# Nanobody mutations at the helical face of a carrier domain

The target, a carrier domain-containing protein from Actinomycetes, poses a problem of mixed chemistry. Its site sets hydrophobic helical side chains beside acidic residues and polar loops, so a binder must cover greasy surface without leaving buried polar groups unpaired.

Target sequence: MTTTEQTEAIRTQVRAYLTEELATPVADDLNIFGAGLANSLFTIQLVTYVERAFGVQVGTDELDEVHFCSVDAITAFVAAKPARSVA

Starting nanobody sequence: QVQLVESGGGLVQAGGSLRLSCAASGIFFMIYEMAWYRQDPGKQRALVARIIDEENTDYDDSVKGRFTISRDNAKNTVHLQMNSLKPEDTAVYYCNARHLLRREEYWGQGTQVTVSS

The predicted pose of the binder on its target:
């Protein structure tokens, strides 16, 4: 499995999650915080989802808007983590 | 660098109003519970109000109906609207940020509120 194939699989899954949870289509580069689509409880849910869905740990210093603000940002963050099996 | 900077304190006559503001920097604001605490001389800091979002707020009984906590996630600010102020509301007020997923907590330096009769 290539890095490109892994990244696109992540992107597809993240897009589906955000579309469902926000009840609206989201462009891959839309900043969901700047658009006013996310509150604090949603943000907690999002971080938890990313850890569980992709088997990654989000360090305290990595809990940053830049990593979670869009489909693309989340995808890049997950893709940069050490290789793990997706659960 | 995490910073919580309070403003809006001061001297006001009883029955008046003040709006406290707290500007947060260096944190992912969305993932924190924000709160206002007060400290009386010789006492521990006491919760005045806390907010996760509009549907998850909590107030000390002594301020219900008079104080309103709100947050502006676009500006990384939390506010305390203080109406119908009483001399008993005189205290140093502190902004507090508590991480919702980790064991982290931050405090501002405090702002003095003085309510004269």
């Amino acid at each position: 499995m290539t890095t490109t194939e892994q990244t696109e699989a992540i992107r597809t899954q993240v897009r589906a999650y955000l579309t469902e949870e926000l009840a609206t289509p989201v462009a891959d580069d839309l900043n969901i915080f700047g658009a006013g689509l996310a509150n604090s409880l949603f943000t907690i849910q999002l971080v938890t989802y990313v850890e569980r869905a992709f088997g990654v740990q989000v360090g305290t210093d990595e809990l940053d808007e830049v990593h979670f603000c869009s489909v693309d940002a989340i995808t890049a963050f997950v893709a940069a983590k050490p290789a793990r099996s997706v659960a | 660098q995490v910073q919580l900077v309070e403003s809006g304190g001061g001297l006001v006559q009883a029955g008046g109003s003040l709006r406290l503001s707290c500007a947060a920097s260096g944190i992912f604001f969305m993932i924190y519970e924000m709160a206002w605490y007060r400290q009386d001389p010789g006492k521990q800091r006491a919760l005045v109000a806390r907010i996760i979002d509009e549907e998850n707020t909590d107030y000390d009984d002594s301020v219900k109906g008079r104080f309103t906590i709100s947050r502006d996630n676009a500006k990384n600010t939390v506010h305390l609207q203080m109406n119908s102020l009483k001399p008993e509301d005189t205290a140093v007020y502190y902004c507090n940020a508590r991480h919702l997923l980790r064991r982290e907590e931050y405090w501002g330096q405090g702002t003095q509120v003085t309510v004269s009769s």

All structures and binding effects described here come from computation, and none is a laboratory measurement. Residues are numbered sequentially along each chain, not by an antibody convention. Each trial mutates the nanobody and is compared with the baseline, the best design up to that point.

## Trial 1: F28→Y and Y32→G

In CDR1, F28 rests against target F33, T43, L63, D64 and E65, while Y32 only grazes target S40. The pair underperforms in silico by a wide margin, and no reliable pose emerges. An added hydroxyl may fit poorly at 28, or glycine may loosen the loop.

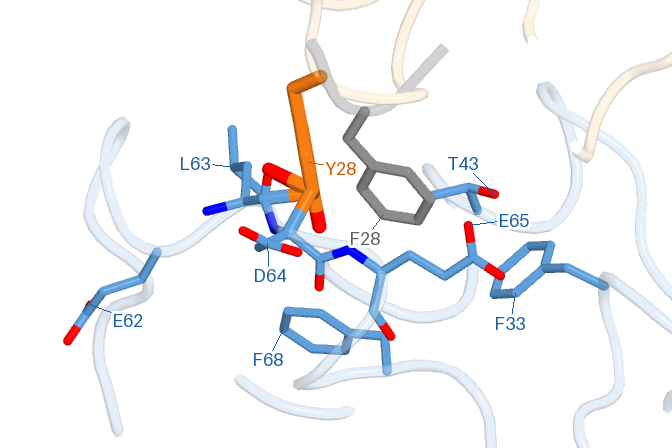
F28→Y near target F33, T43 and L63, with the old side chain gray, the new one orange and target residues blue. The close-ups each come from a single predicted structure, whose polar contacts are dashed; a bond that most other predictions lack is treated as absent in the text.

## Trial 2: Y32→F and R102→N

Y32 lies at the edge of target S40. In CDR3, R102 forms a salt bridge with target E51, hydrogen-bonds to the V58 backbone and leans on L63. The variant underperforms in silico. Its placement is uncertain, and the lost hydroxyl cannot be separated from the lost arginine.

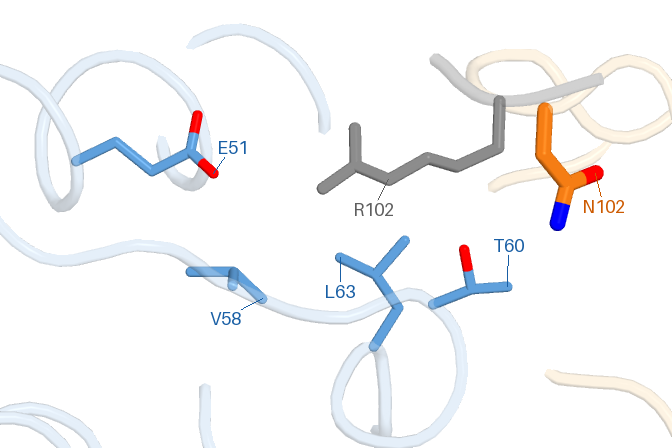
R102→N with target E51, V58, T60 and L63.

## Trial 3: F28→R

The F28 ring spans target F33, T43 and L63 and the acidic D64 and E65. Arginine underperforms heavily in silico, leaving the binding mode unresolved. Despite the nearby acids, this position probably needs a nonpolar ring more than a complementary charge.

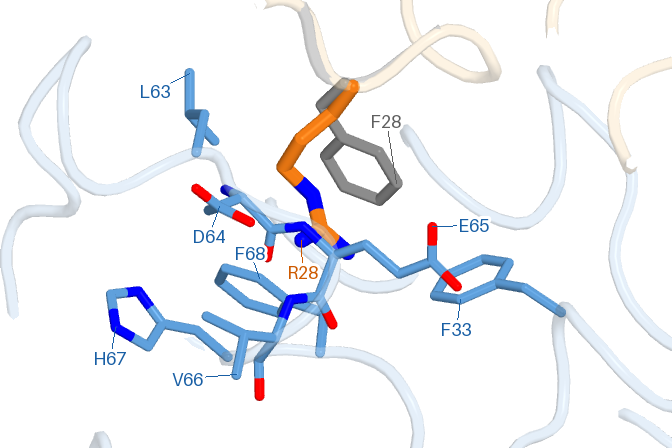
F28→R, overlaid on the baseline pose, near target F33, D64 and E65.

## Trial 4: D53→N and L100→Y

D53 in CDR2 brushes target N39 and L41, and L100 in CDR3 sits on target I44. Together the mutations underperform badly in silico. Without a dependable complex, charge removal at 53 and extra bulk at 100 both remain plausible causes.

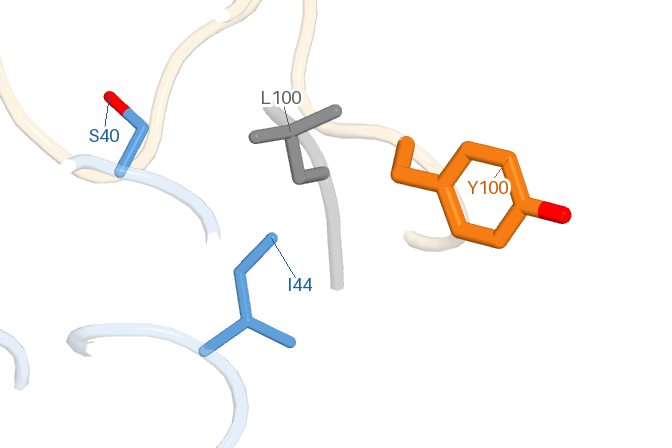
L100→Y, overlaid on the baseline pose, with target S40 and I44.

## Trial 5: L101→I and R102→K

L101 covers target I44 and V47, and R102 reaches target E51, V58 and L63. This conservative pair underperforms in silico and yields no trustworthy pose. Hydrophobicity and charge are both preserved, which suggests that side-chain shape matters.

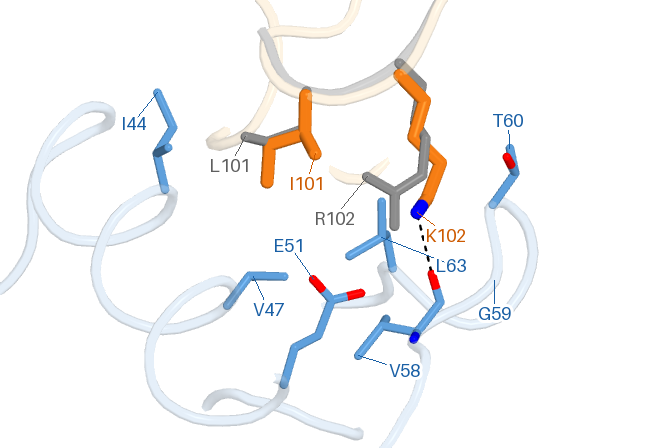
L101→I and R102→K with target I44, V47, E51 and L63.

## Trial 6: R102→G

Glycine removes the side chain that pairs with target E51 and contacts V58 and L63. In silico, the variant roughly matches the baseline, which is retained. G102 only skims target T60. The salt bridge therefore appears dispensable, and its loss alone is unlikely to explain trial 2.

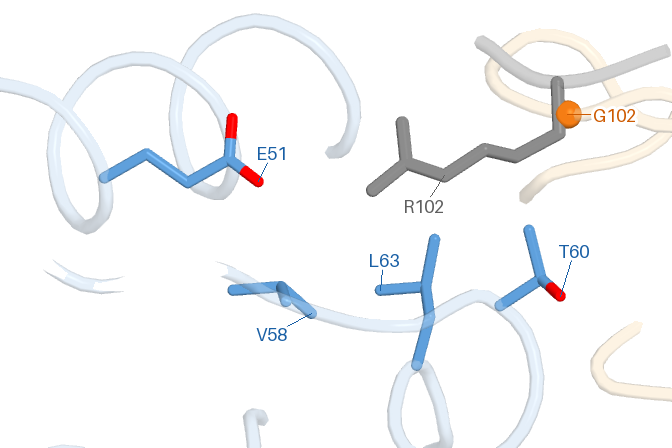
R102→G with target E51, V58, T60 and L63.

## Trial 7: D53→H and R102→L

D53 lightly meets target N39 and L41, while R102 engages target E51, V58 and L63. The design underperforms sharply in silico, with no settled orientation. Because arginine is dispensable, suspicion falls on histidine at 53, although leucine could impose a cost that glycine does not.

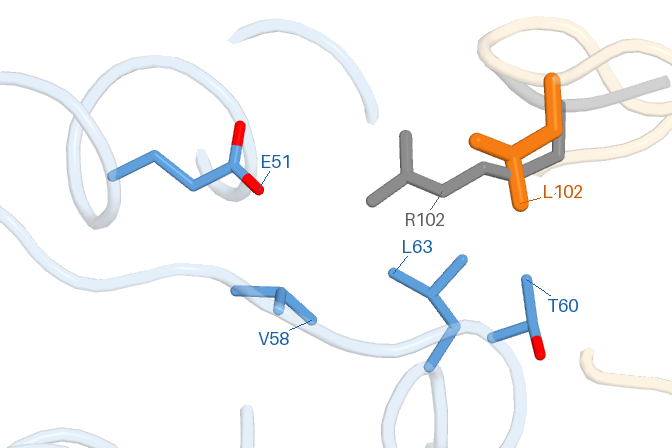
R102→L with target E51, V58, T60 and L63.

## Trial 8: F28→E

An acid replaces the ring lying among target F33, T43, L63, D64 and E65. It underperforms in silico by a large margin and cannot be placed with confidence. Glutamate likely sacrifices nonpolar packing while repelling the two target carboxylates.

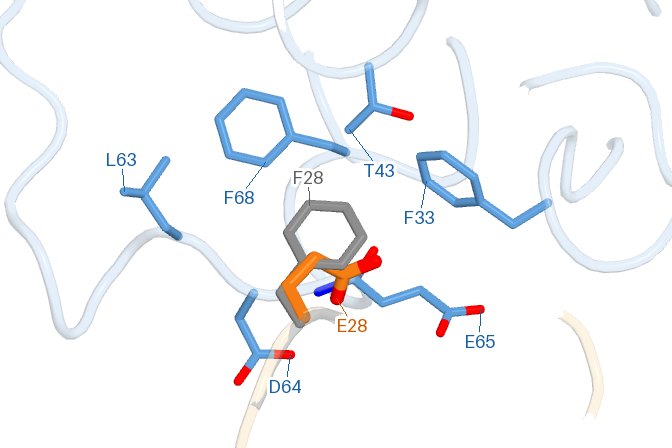
F28→E, overlaid on the baseline pose, near target F33, D64 and E65.

## Trial 9: I31→A

I31 in CDR1 makes only glancing contact with target T43, I44, V47 and L63. The alanine variant underperforms in silico, and its pose is unreliable. Such light contacts explain little, but isoleucine may fill space or support the loop in a way that a methyl group cannot.

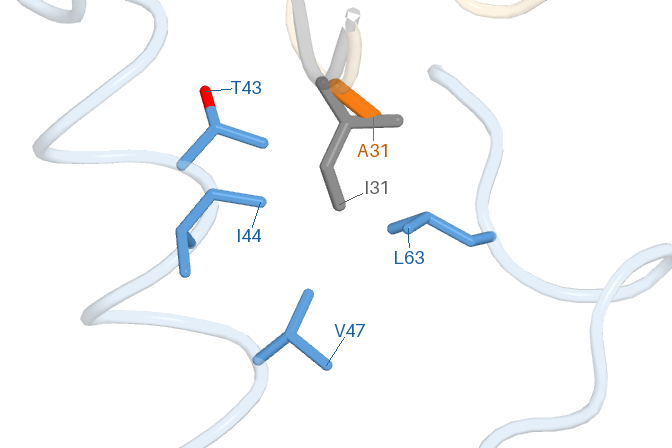
I31→A with target T43, I44, V47 and L63.

## Trial 10: L100→V and L101→F

Both leucines lie on target I44, and L101 also reaches V47. Shrinking one and enlarging the other underperforms in silico. No clear complex results, so a poor shape match to the helix is only a possible explanation.

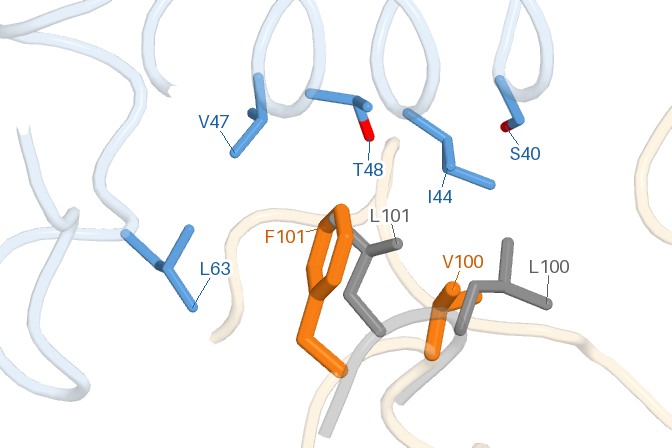
L100→V and L101→F near target I44, V47 and T48.

## Trial 11: I31→L and L101→V

I31 and L101 both adjoin target I44 and V47, the former loosely. In silico, the combination underperforms severely and lacks a credible pose. Valine may be too short to cover the helix, but neither mutation is isolated.

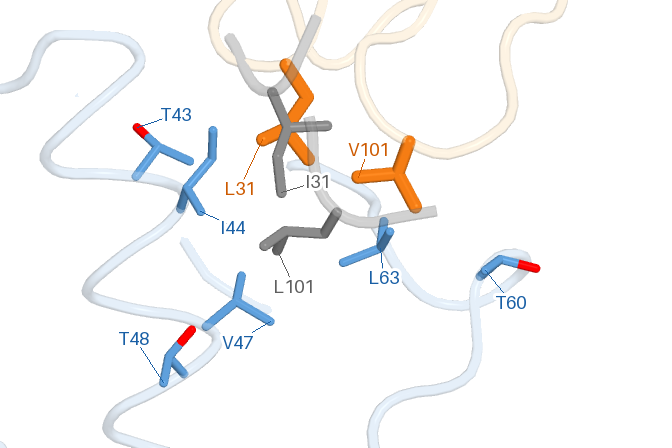
I31→L and L101→V near target T43, I44, V47 and L63.

## Trial 12: F28→Y and L100→F

F28 occupies the patch around target F33 and L63, and L100 contacts target I44. The variant underperforms markedly in silico, with its position on the target in doubt. Tyrosine at 28 now features in two large losses, which suggests an unwelcome hydroxyl, though both include a second mutation.

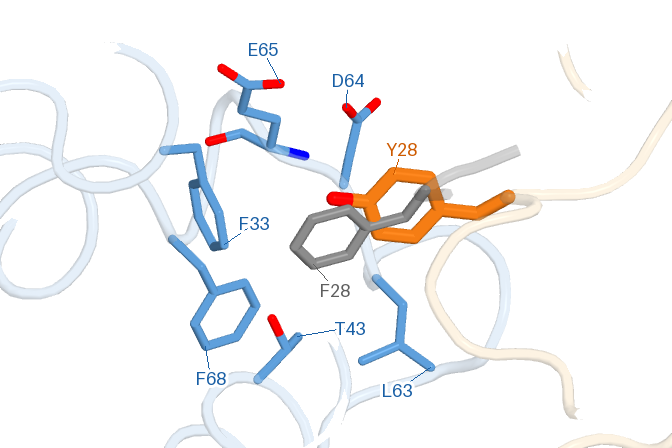
F28→Y near target F33, T43, L63, D64 and E65.

## Trial 13: I52→T and L100→F

I52 in CDR2 lies against target L41, and L100 against target I44. These mutations underperform in silico and give no firm pose. Threonine may weaken the cover over L41, or phenylalanine may crowd I44.

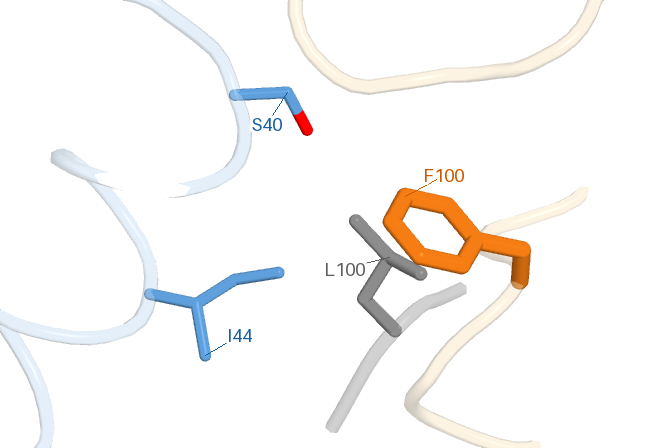
L100→F with target S40 and I44.

## Trial 14: M30→Y

M30 in CDR1 touches target F33, N39, S40 and T43, and its backbone hydrogen-bonds to S40. Tyrosine outperforms it in silico and enters the baseline.

Y30 keeps the backbone bond to S40, packs against target F33, A38, N39 and T43, and adds a hydrogen bond to the F33 backbone. Elsewhere, R102 gains contact with target T60 and F28 loses contact with target L63. The benefit probably comes from a rigid ring that covers more surface while delivering its hydroxyl to a backbone partner.

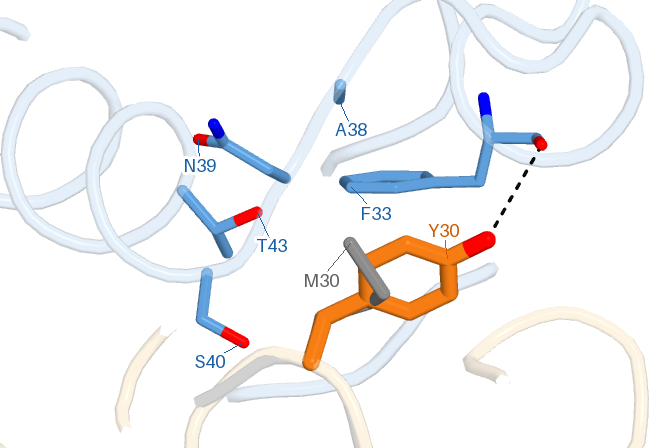
M30→Y with target F33, A38, N39, S40 and T43.

## Trial 15: Y30→H

Y30 contacts target F33, A38, N39 and T43 and hydrogen-bonds to F33 and S40. Histidine underperforms in silico, so tyrosine stays. H30 retains the S40 bond and packing on F33 and T43, but loses the bond to F33 and the contacts with A38 and N39. R102 also leaves target T60. The smaller ring appears to lack the necessary reach.

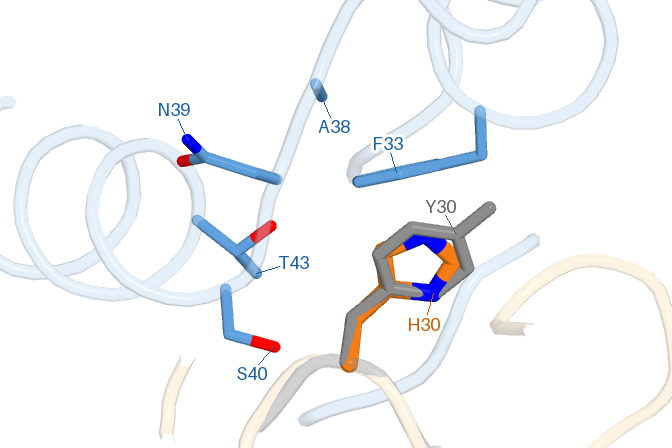
Y30→H with target F33, A38, N39, S40 and T43.

## Trial 16: I31→L and L101→M

In the current baseline, I31 rests on target T43 and I44, and L101 on target I44 and V47. The pair outperforms the baseline in silico, and both mutations are carried forward.

L31 keeps the earlier contacts and adds target L63, while M101 has the same partners as leucine. Flexible methionine may accommodate the reshaped neighbor, although neither can be credited alone. Trial 11 also contains L31, but with V101 and M30, so the value of this leucine may depend on its surroundings.

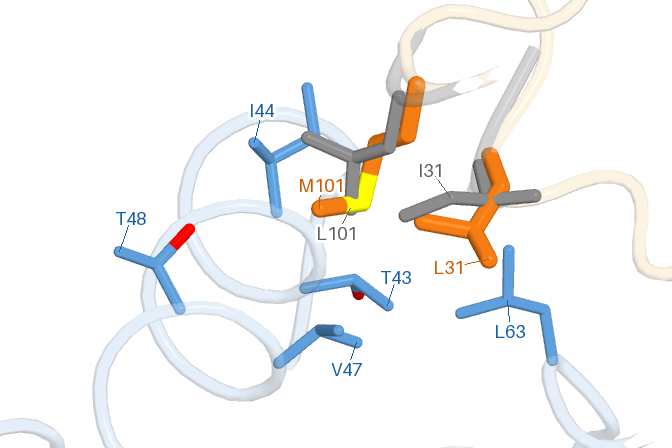
I31→L and L101→M near target T43, I44, V47 and L63.

## Trial 17: F28→V and F29→L

F28 now contacts target F33, T43, D64 and E65, while F29 just reaches target S40. Replacing both rings underperforms greatly in silico and leaves the complex poorly defined. Valine probably cannot fill the space at 28, though F29 may also help shape the loop.

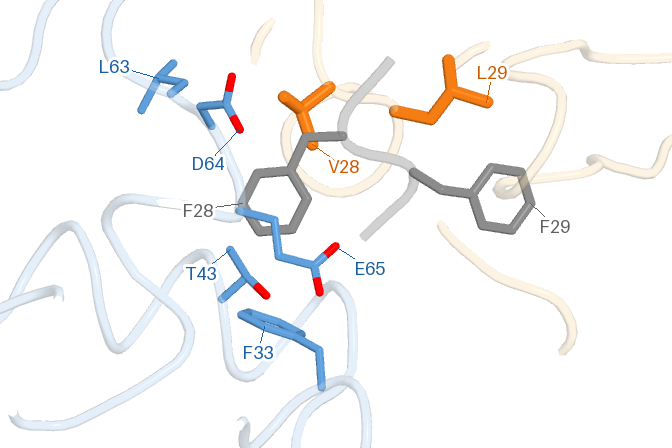
F28→V and F29→L near target F33, T43, D64 and E65.

## Trial 18: F28→I and D53→N

F28 lies on target F33, T43, D64 and E65. D53 now packs against target N39 and S40 and hydrogen-bonds to the backbones of S40 and L41. The variant underperforms steeply in silico, without a convincing pose. Isoleucine lacks the flat ring, and asparagine may be a weaker acceptor for backbone NH groups. Either could account for the loss.

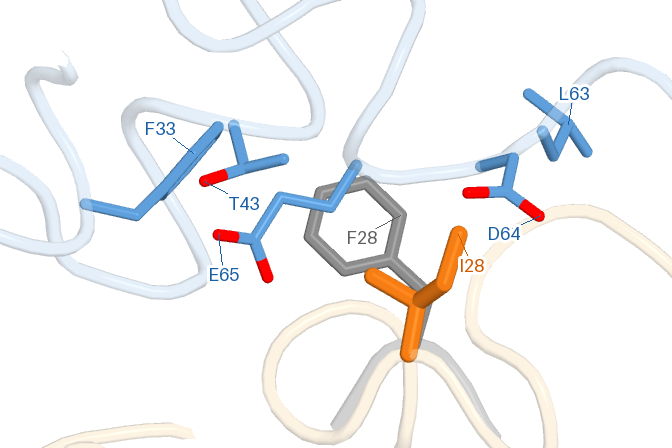
F28→I, overlaid on the baseline pose, near target F33, T43, D64 and E65.

## Trial 19: N56→L and E104→K

N56 in CDR2 has no persistent target contact, and E104 in CDR3 now only brushes target T60. The double mutant outperforms in silico and becomes the baseline.

L56 covers target L41, and K104 settles against target T60. Leucine plausibly adds hydrophobic burial, while the charge reversal may suit the nearby acidic target D61, although no salt bridge is modelled. Their separate contributions are unknown.

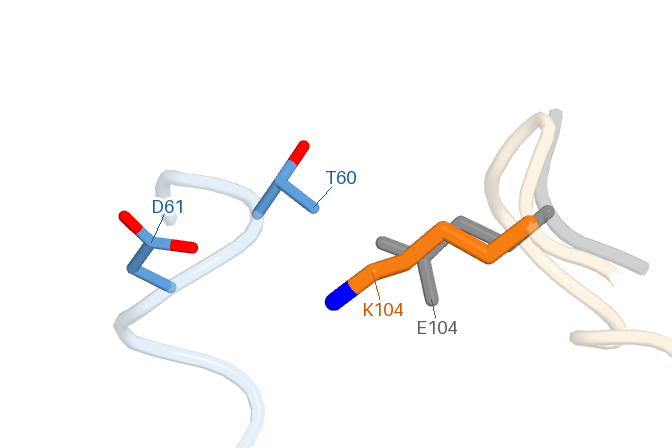
E104→K with target T60 and D61.

## What the predictions favor

The best design carries M30→Y, I31→L, N56→L, L101→M and E104→K. It outperforms the starting nanobody by a wide margin in silico and has a confidently predicted interface.

Final nanobody sequence: QVQLVESGGGLVQAGGSLRLSCAASGIFFYLYEMAWYRQDPGKQRALVARIIDEELTDYDDSVKGRFTISRDNAKNTVHLQMNSLKPEDTAVYYCNARHLMRRKEYWGQGTQVTVSS

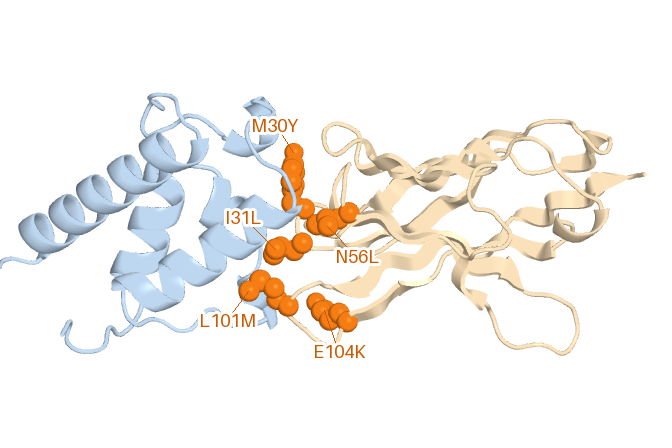
The final complex, with the target pale blue, the binder pale orange and side chains that differ from the start as orange spheres.

In CDR1, the predictions favor phenylalanine at 28 against target F33, T43, D64 and E65, and tyrosine at 30, whose length allows both packing and a hydrogen bond to the target F33 backbone. They favor aliphatic or methionine cover for the hydrophobic surface: L31 on target T43, I44 and L63, L100 and M101 on I44, M101 on V47, and L56 on L41.

Among polar residues, D53 is worth retaining for its bonds to the target S40 and L41 backbones, though it is never tested alone. K104 is compatible with target T60. R102 ends up bonded to target V58 and T60, but its initial salt bridge appears unnecessary.

The clearest things to avoid are either charge at 28, histidine at 30 and truncation to alanine at 31. Evidence from paired mutations also cautions against tyrosine or aliphatic residues at 28, replacing D53 or L100, and β-branched or aromatic side chains at 101.